# Side-chain swaps in a minibinder for a MerR family regulator

The target is a MerR family transcriptional regulator from Aquificota, or possibly one domain of it. Its site is mostly helical, mixing hydrophobic and charged side chains.

Target sequence: MSNWPLREETFLEEKRYKRIGEVSRITGLAPSVLRFWEREFPQLKPLKKGGQRLYSPQDIELIMKIKHLVYEKGFTLEGARKELFLLPRKRAVSLEIIHGLESIKDELQKIRELLEGEP

Starting minibinder, 69 residues: SEEIEDEITEEFVFYLIFSGVPADVLREIFSKASPELRRRMKYFIEEEAKKAPNARRVLRIIEEAERRQ

Structure prediction before any mutation:
């Protein structure tokens, strides 16, 4: 038996987990885009430890495949899901997206009124 | 707060960019936004347009609509 007293730490280093800032530098995607894609693609499952996201090499590879389709080939996120044979969004979330869009519209209207000085 | 409004605006913009929203819907959304909100949305669109063709599409649509006002 080899001595592996640091097996867990060595395993993580061999897996080459990276934080969101490093992934942003590698992929060229802003951290906000990365967080948005995490919500849009259930298959992106970075480990969450101590309030940090840890991306595996497999996560980064998937991000790069999606980026290629979306940024170089002009796919929508749904088109990229189909092209890569990914699982659909967990649910259509049409209701959640619709409610979020309605909430955003309400806030947009309030900002409009403030900035335009409407009575 | 202002940071929360920017986070919501940025996420909404990403939805507009990456989800294939039709041009007529984009024009309507931007026509209803105040000048200040349009500037904030355009900021995020312009940053993404440096990299994403889908964002360049959105930017072209809204800039063309602004010229026809």
């Amino acid at each position: 038996m080899s001595n592996w007293p640091l097996r867990e730490e060595t395993f993580l280093e061999e897996k080459r987990y990276k934080r969101i800032g490093e992934v942003s530098r590698i992929t060229g995607l802003a951290p906000s885009v990365l967080r948005f894609w995490e919500r849009e693609f259930p298959q992106l499952k970075p480990l969450k430890k101590g309030g940090q996201r840890l991306y595996s090499p497999q996560d980064i590879e998937l991000i790069m495949k999606i980026k290629h389709l979306v940024y170089e080939k002009g796919f929508t996120l749904e088109g990229a899901r189909k092209e890569l044979f990914l699982l659909p969004r967990k649910r259509a979330v049409s209701l959640e997206i619709i409610h979020g869009l309605e909430s955003i519209k309400d806030e947009l209207q309030k900002i409009r009124e403030l900035l335009e000085g409407e009575p | 707060s202002e940071e929360i409004e920017d986070e919501i605006t940025e996420e909404f913009v990403f939805y507009l960019i990456f989800s294939g929203v039709p041009a007529d819907v984009l024009r309507e959304i931007f026509s209803k936004a105040s000048p200040e909100l349009r500037r904030r949305m355009k900021y995020f669109i312009e940053e993404e347009a440096k990299k994403a063709p889908n964002a360049r599409r959105v930017l072209r649509i809204i800039e063309e609509a602004e010229r026809r006002q």

The site includes target Ser32 to Glu40, Val70 to Leu77, and a helical stretch from Val93 onward. All structures and outcomes here are computed by a model, and none has been measured. Each variant is made from the incumbent, the best design so far, and compared with it.

1. What does S19N do in a binder loop? Prediction: The variant ranks better and becomes the incumbent. Ser19 only grazes target Thr76, whereas Asn19 hydrogen-bonds to target Arg89. The amide's extra reach may help, although the pose also shifts, so that bond need not be the cause.

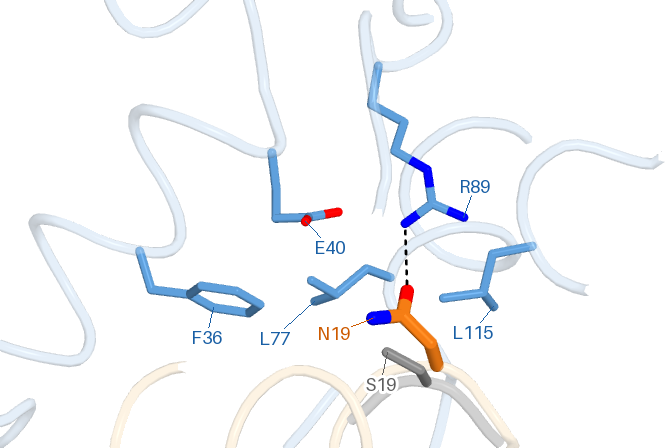
S19N, with the old side chain gray, the new one orange, and target residues including Glu40 and Arg89 blue. In every panel, a dashed line is a polar contact in that particular model; the text counts only contacts that most of the models share.

2. What happens when N19Q lengthens that amide? Prediction: It ranks far worse, and Asn19 stays. Gln19 hydrogen-bonds to target Glu40 instead of Arg89, and binder Tyr15 loses its packing against target Ile97. The added methylene may unsettle the neighboring helix.

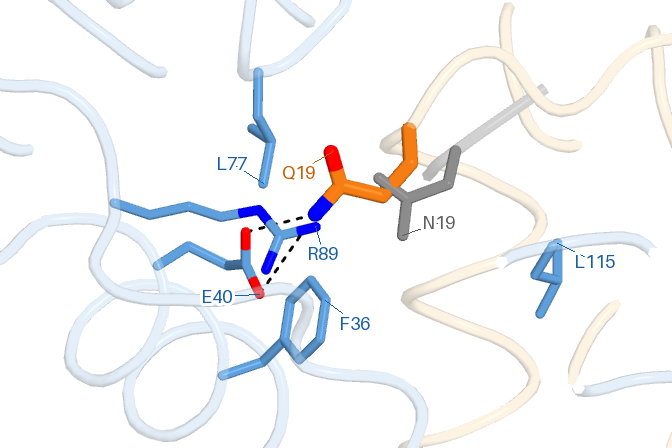
N19Q near target Glu40 and Arg89.

3. How does F12V+E48A fare? Prediction: It is a much poorer predicted binder. In the binder's first helix, Phe12 lies against target Ile97, Leu101, Ile104 and Leu108, of which Val12 keeps only Leu108. In the third helix, Ala48 gives up a hydrogen bond to target Tyr71. Lost hydrophobic coverage is a plausible cause, but the swaps are not separated.

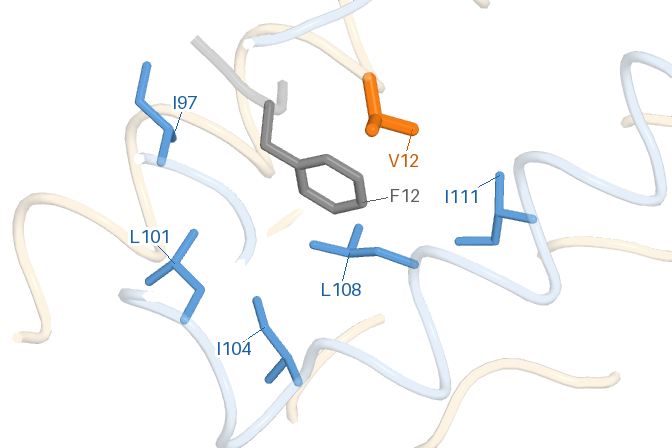
F12V with target Ile97, Leu101, Ile104 and Leu108.

4. What follows from F14Q in the first helix? Prediction: The design ranks far lower. Phe14 rests against target Ser32, Val33 and Phe36. Gln14 keeps the latter two, but binder Glu11 and Phe18 both lose contact with Phe36, suggesting that the ring at position 14 organizes the surrounding packing.

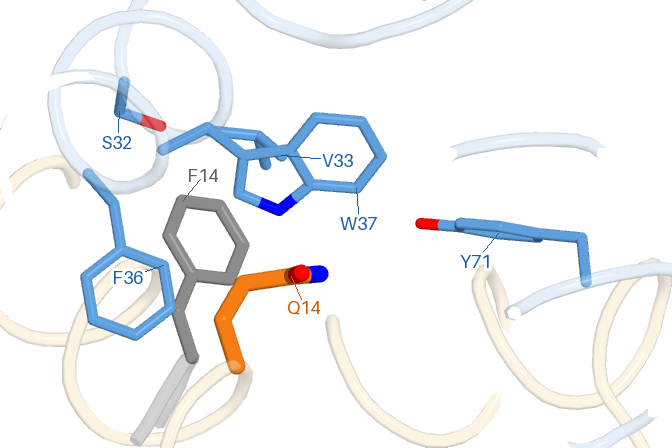
F14Q with target Ser32, Val33 and Phe36.

5. How does I8L+F12Y+G20Q compare? Prediction: It ranks far worse. In the incumbent, Ile8 meets target Gly100 and Leu101, Phe12 covers the adjacent hydrophobic surface, and loop residue Gly20 brushes target Thr76. The variant cannot be placed reliably, so a buried hydroxyl, altered branching and lost loop flexibility remain only possibilities.

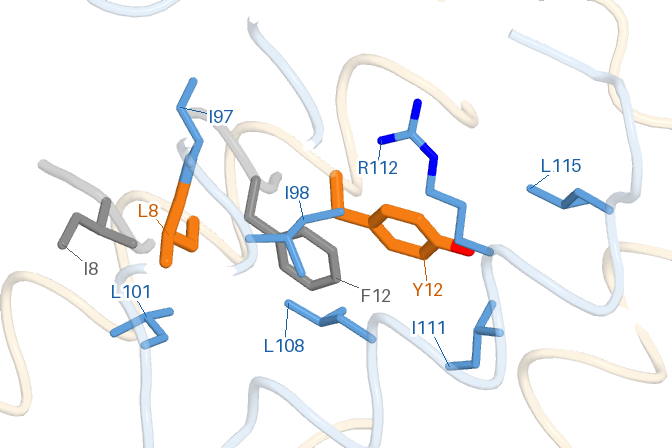
I8L+F12Y with target Ile97, Leu101 and Leu108.

6. What is the effect of Y15L+K32R+E48Q? Prediction: The combination ranks higher and is carried forward. In the first helix, Tyr15 contacts target Val93 and Ile97 and hydrogen-bonds to the Ala92 backbone. Leu15 instead meets target Phe36 and Glu96, while binder Leu16 gains target Ile97 and binder Asn19 gains target Val93. Position 32 has no steady partner before or after, and Gln48 trades the hydrogen bond to target Tyr71 for glancing contacts. Leucine may let its neighbors settle closer, but no single swap can take the credit.

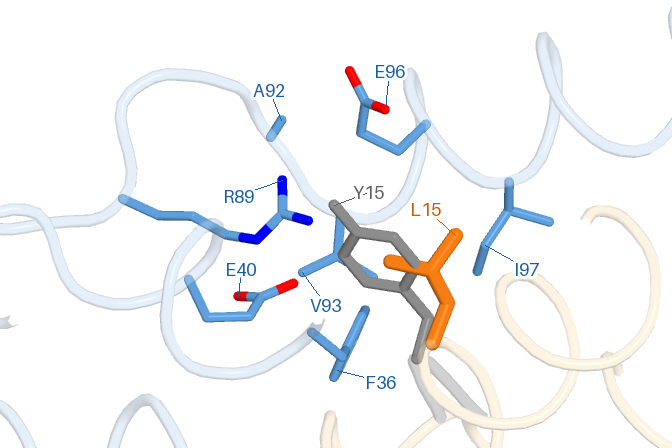
Y15L among target Phe36, Val93, Glu96 and Ile97.

7. Where does E11Y+F18Q+N19F rank? Prediction: Far lower, with no dependable pose. The swaps remove Glu11's salt bridge to target Arg39, take the Phe18 ring from target Phe36, Val70, Tyr71 and Leu77, and enlarge the loop residue beside target Val93. Any of these could contribute.

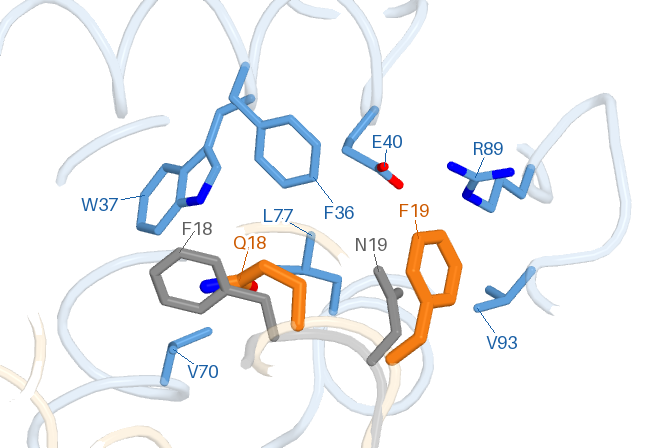
F18Q+N19F laid onto the earlier pose, with target Phe36, Val70, Leu77 and Val93.

8. What does F18L+K51Q do? Prediction: The pair is predicted to be very harmful, leaving the binder's placement uncertain. Leu18 is still hydrophobic but may not fill the space the ring occupies. However, Lys51 in the third helix also contacts target Tyr71 and hydrogen-bonds to the target Gly28 backbone, so position 18 cannot be singled out.

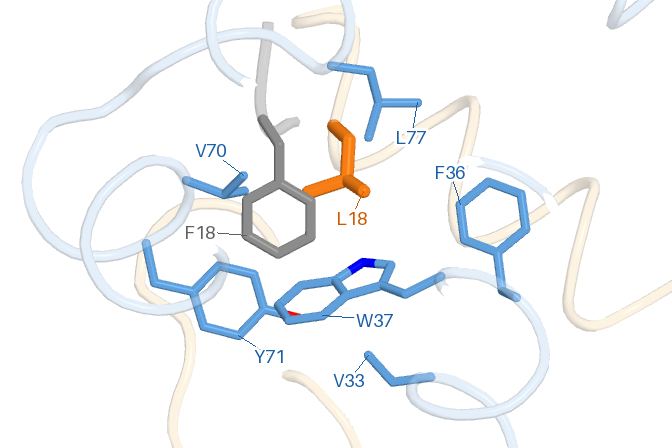
F18L among target Phe36, Val70, Tyr71 and Leu77.

9. How does T9S+N54S fare? Prediction: It ranks far worse, and no trustworthy pose emerges. Thr9 lightly touches target Ile104, while Asn54 in the fourth helix hydrogen-bonds to the backbone of target Phe75. Serine might be too short for that bond, but either swap could be responsible.

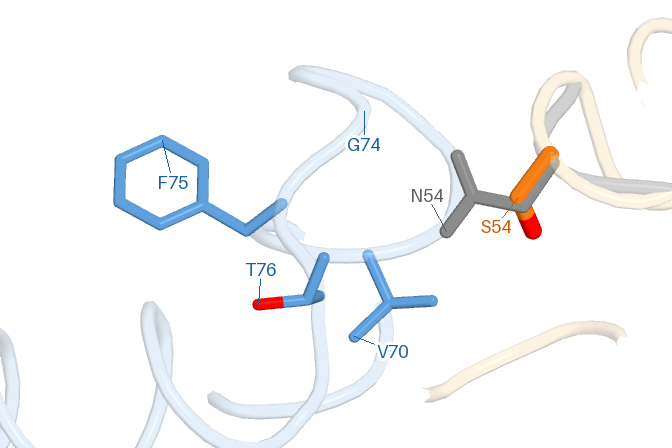
N54S laid onto the earlier pose, beside target Gly74 and Phe75.

10. What comes of L15A+I29L? Prediction: This is a poorer predicted binder. Leu15 packs against target Phe36 and Glu96, whereas Ala15 only skims the surface, and binder Leu16 and Val21 lose target Ile97. Leu29 in the second helix gains target Ile111, which apparently does not make up for the thinner packing.

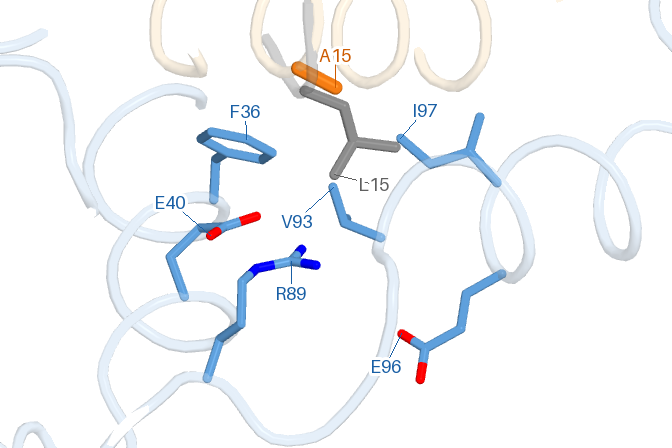
L15A with target Phe36, Glu96 and Ile97.

11. What happens with F14D+L37P+R57E? Prediction: The variant ranks far lower and has no reliable pose. Asp14 brings charge to the patch at target Val33 and Phe36. Pro37 replaces a leucine touching target Ile104 and may distort the third helix. Arg57 has no steady target partner, making the other two swaps likelier causes.

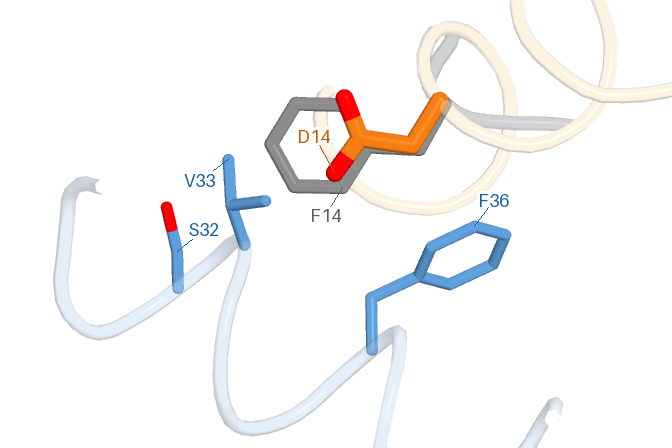
F14D laid onto the earlier pose, with target Ser32, Val33 and Phe36.

12. How does V25L+K51E compare? Prediction: It ranks better and becomes the incumbent. In the second helix, Leu25 just reaches target Ile97, where Val25 has no steady contact. Glu51 stays against target Tyr71 but loses lysine's hydrogen bond to target Gly28. These small changes do not clearly explain the gain.

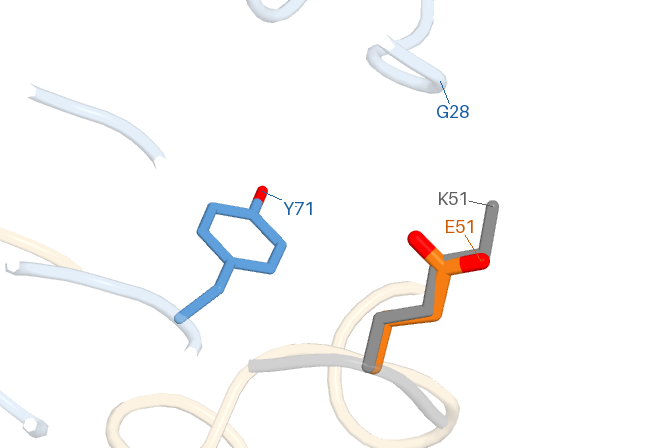
K51E with target Gly28 and Tyr71.

13. What does the charge reversal R32E do in the second helix? Prediction: It is predicted to destabilize the complex greatly. In this incumbent, Arg32 lies against target Ile111, whereas Glu32 merely grazes target Lys110. Binder Ser34 gains a hydrogen bond to target Glu107, but binder Phe12 and Val21 lose target Ile97. Arginine's long side chain may help hold this edge in register.

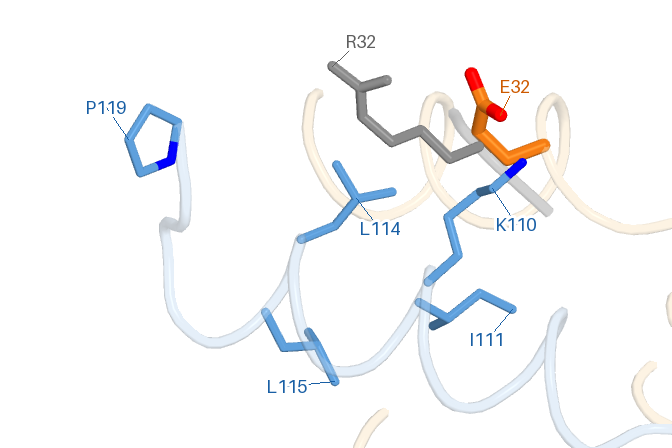
R32E near target Lys110, Ile111 and Leu114.

14. What does T9S do alone? Prediction: It ranks far worse, with no convincing pose. This swap is therefore enough for a large drop, and the effect of N54S remains unknown. Thr9's faint contact with target Ile104 does not explain why a methyl group matters so much.

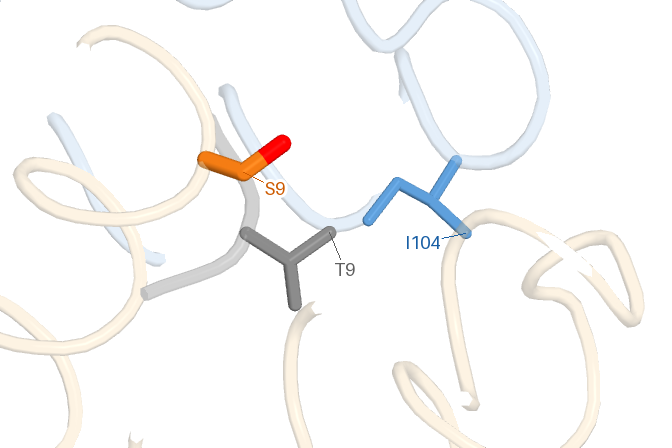
T9S beside target Ile104.

15. How does A33Q fare in a binder loop? Prediction: The design ranks far lower. Ala33 brushes target Leu108, while Gln33 hydrogen-bonds to target Glu102 in a shifted pose. New packing appears elsewhere, but binder Phe12 loses target Ile97 and Gly100. The larger residue seems to gain its bond at the expense of the first helix's fit.

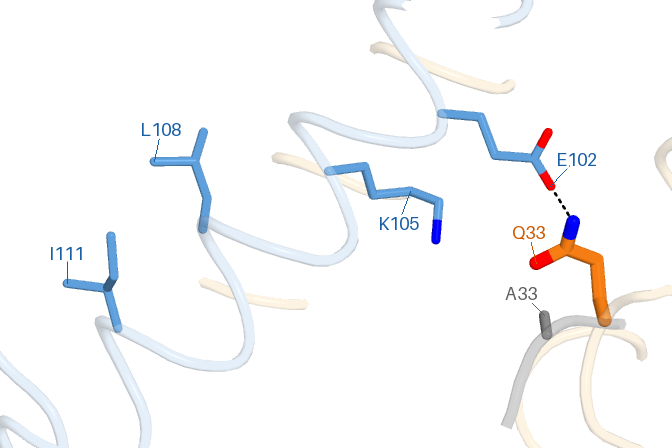
A33Q near target Glu102 and Leu108.

16. What is the effect of F14R? Prediction: It is a much poorer predicted binder, without a credible pose. Flexible, charged arginine probably cannot replace the ring against target Ser32, Val33 and Phe36. A preference for a hydrophobic residue also fits the glutamine and aspartate variants.

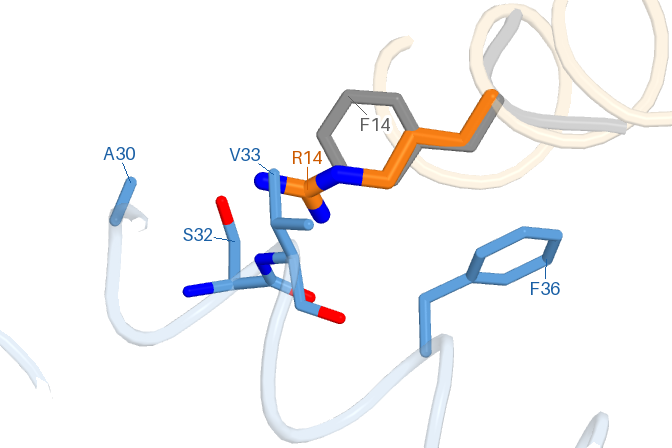
F14R laid onto the earlier pose, with target Ser32, Val33 and Phe36.

17. What follows from L37F in the third helix? Prediction: It ranks worse, so Leu37 stays. Leucine contacts target Leu108 here, while phenylalanine meets target Ile104. Both contacts are hydrophobic, so the difference may lie in how the bulkier ring fits.

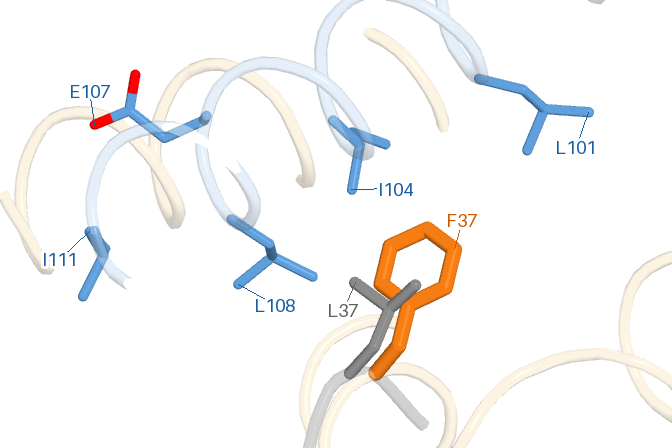
L37F with target Ile104 and Leu108.

The best design overall is variant 12, which carries Y15L+S19N+V25L+K32R+E48Q+K51E. It ranks far better than the start, and its interface is predicted with confidence.

Final sequence: SEEIEDEITEEFVFLLIFNGVPADLLREIFSRASPELRRRMKYFIEEQAKEAPNARRVLRIIEEAERRQ

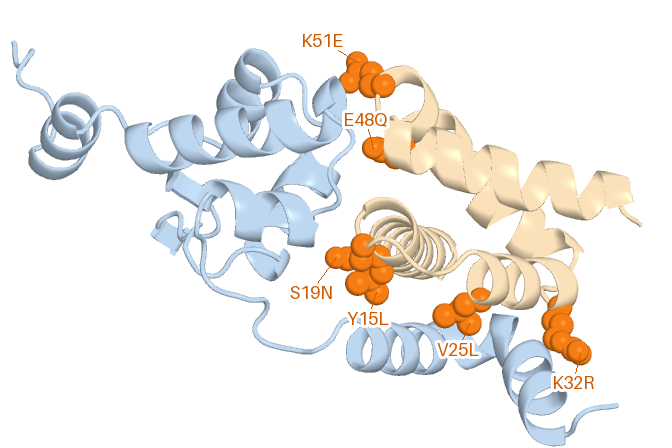
The final complex, with the target pale blue, the binder pale orange, and side chains that differ from the start as orange spheres.

The predictions favor a binder whose first helix presents three phenylalanines: Phe12 against target Ile97, Gly100, Leu101 and Ile104; Phe14 against target Ser32, Val33 and Phe36; and Phe18 against target Phe36, Val70, Tyr71 and Leu77, with a backbone hydrogen bond to Leu77. Only Phe14 is tested in isolation. Between them, a medium-sized hydrophobic residue, Leu15, links target Phe36 with Glu96 and Ile97.

Around this core, the favored design keeps polar links from binder Glu10 to target Ser32, Glu11 to target Arg39, and Asn54 to the target Phe75 backbone. Binder position 19 favors asparagine's short amide, whose final hydrogen-bond partner is target Glu40 rather than Arg89. The predictions also favor keeping binder Thr9, a small Ala33, Arg32 against target Ile111, and Leu37 against target Leu108. They disfavor smaller or more polar replacements in the aromatic core, glutamate at position 32, and extra bulk at positions 19, 33 and 37, even where it brings a new contact.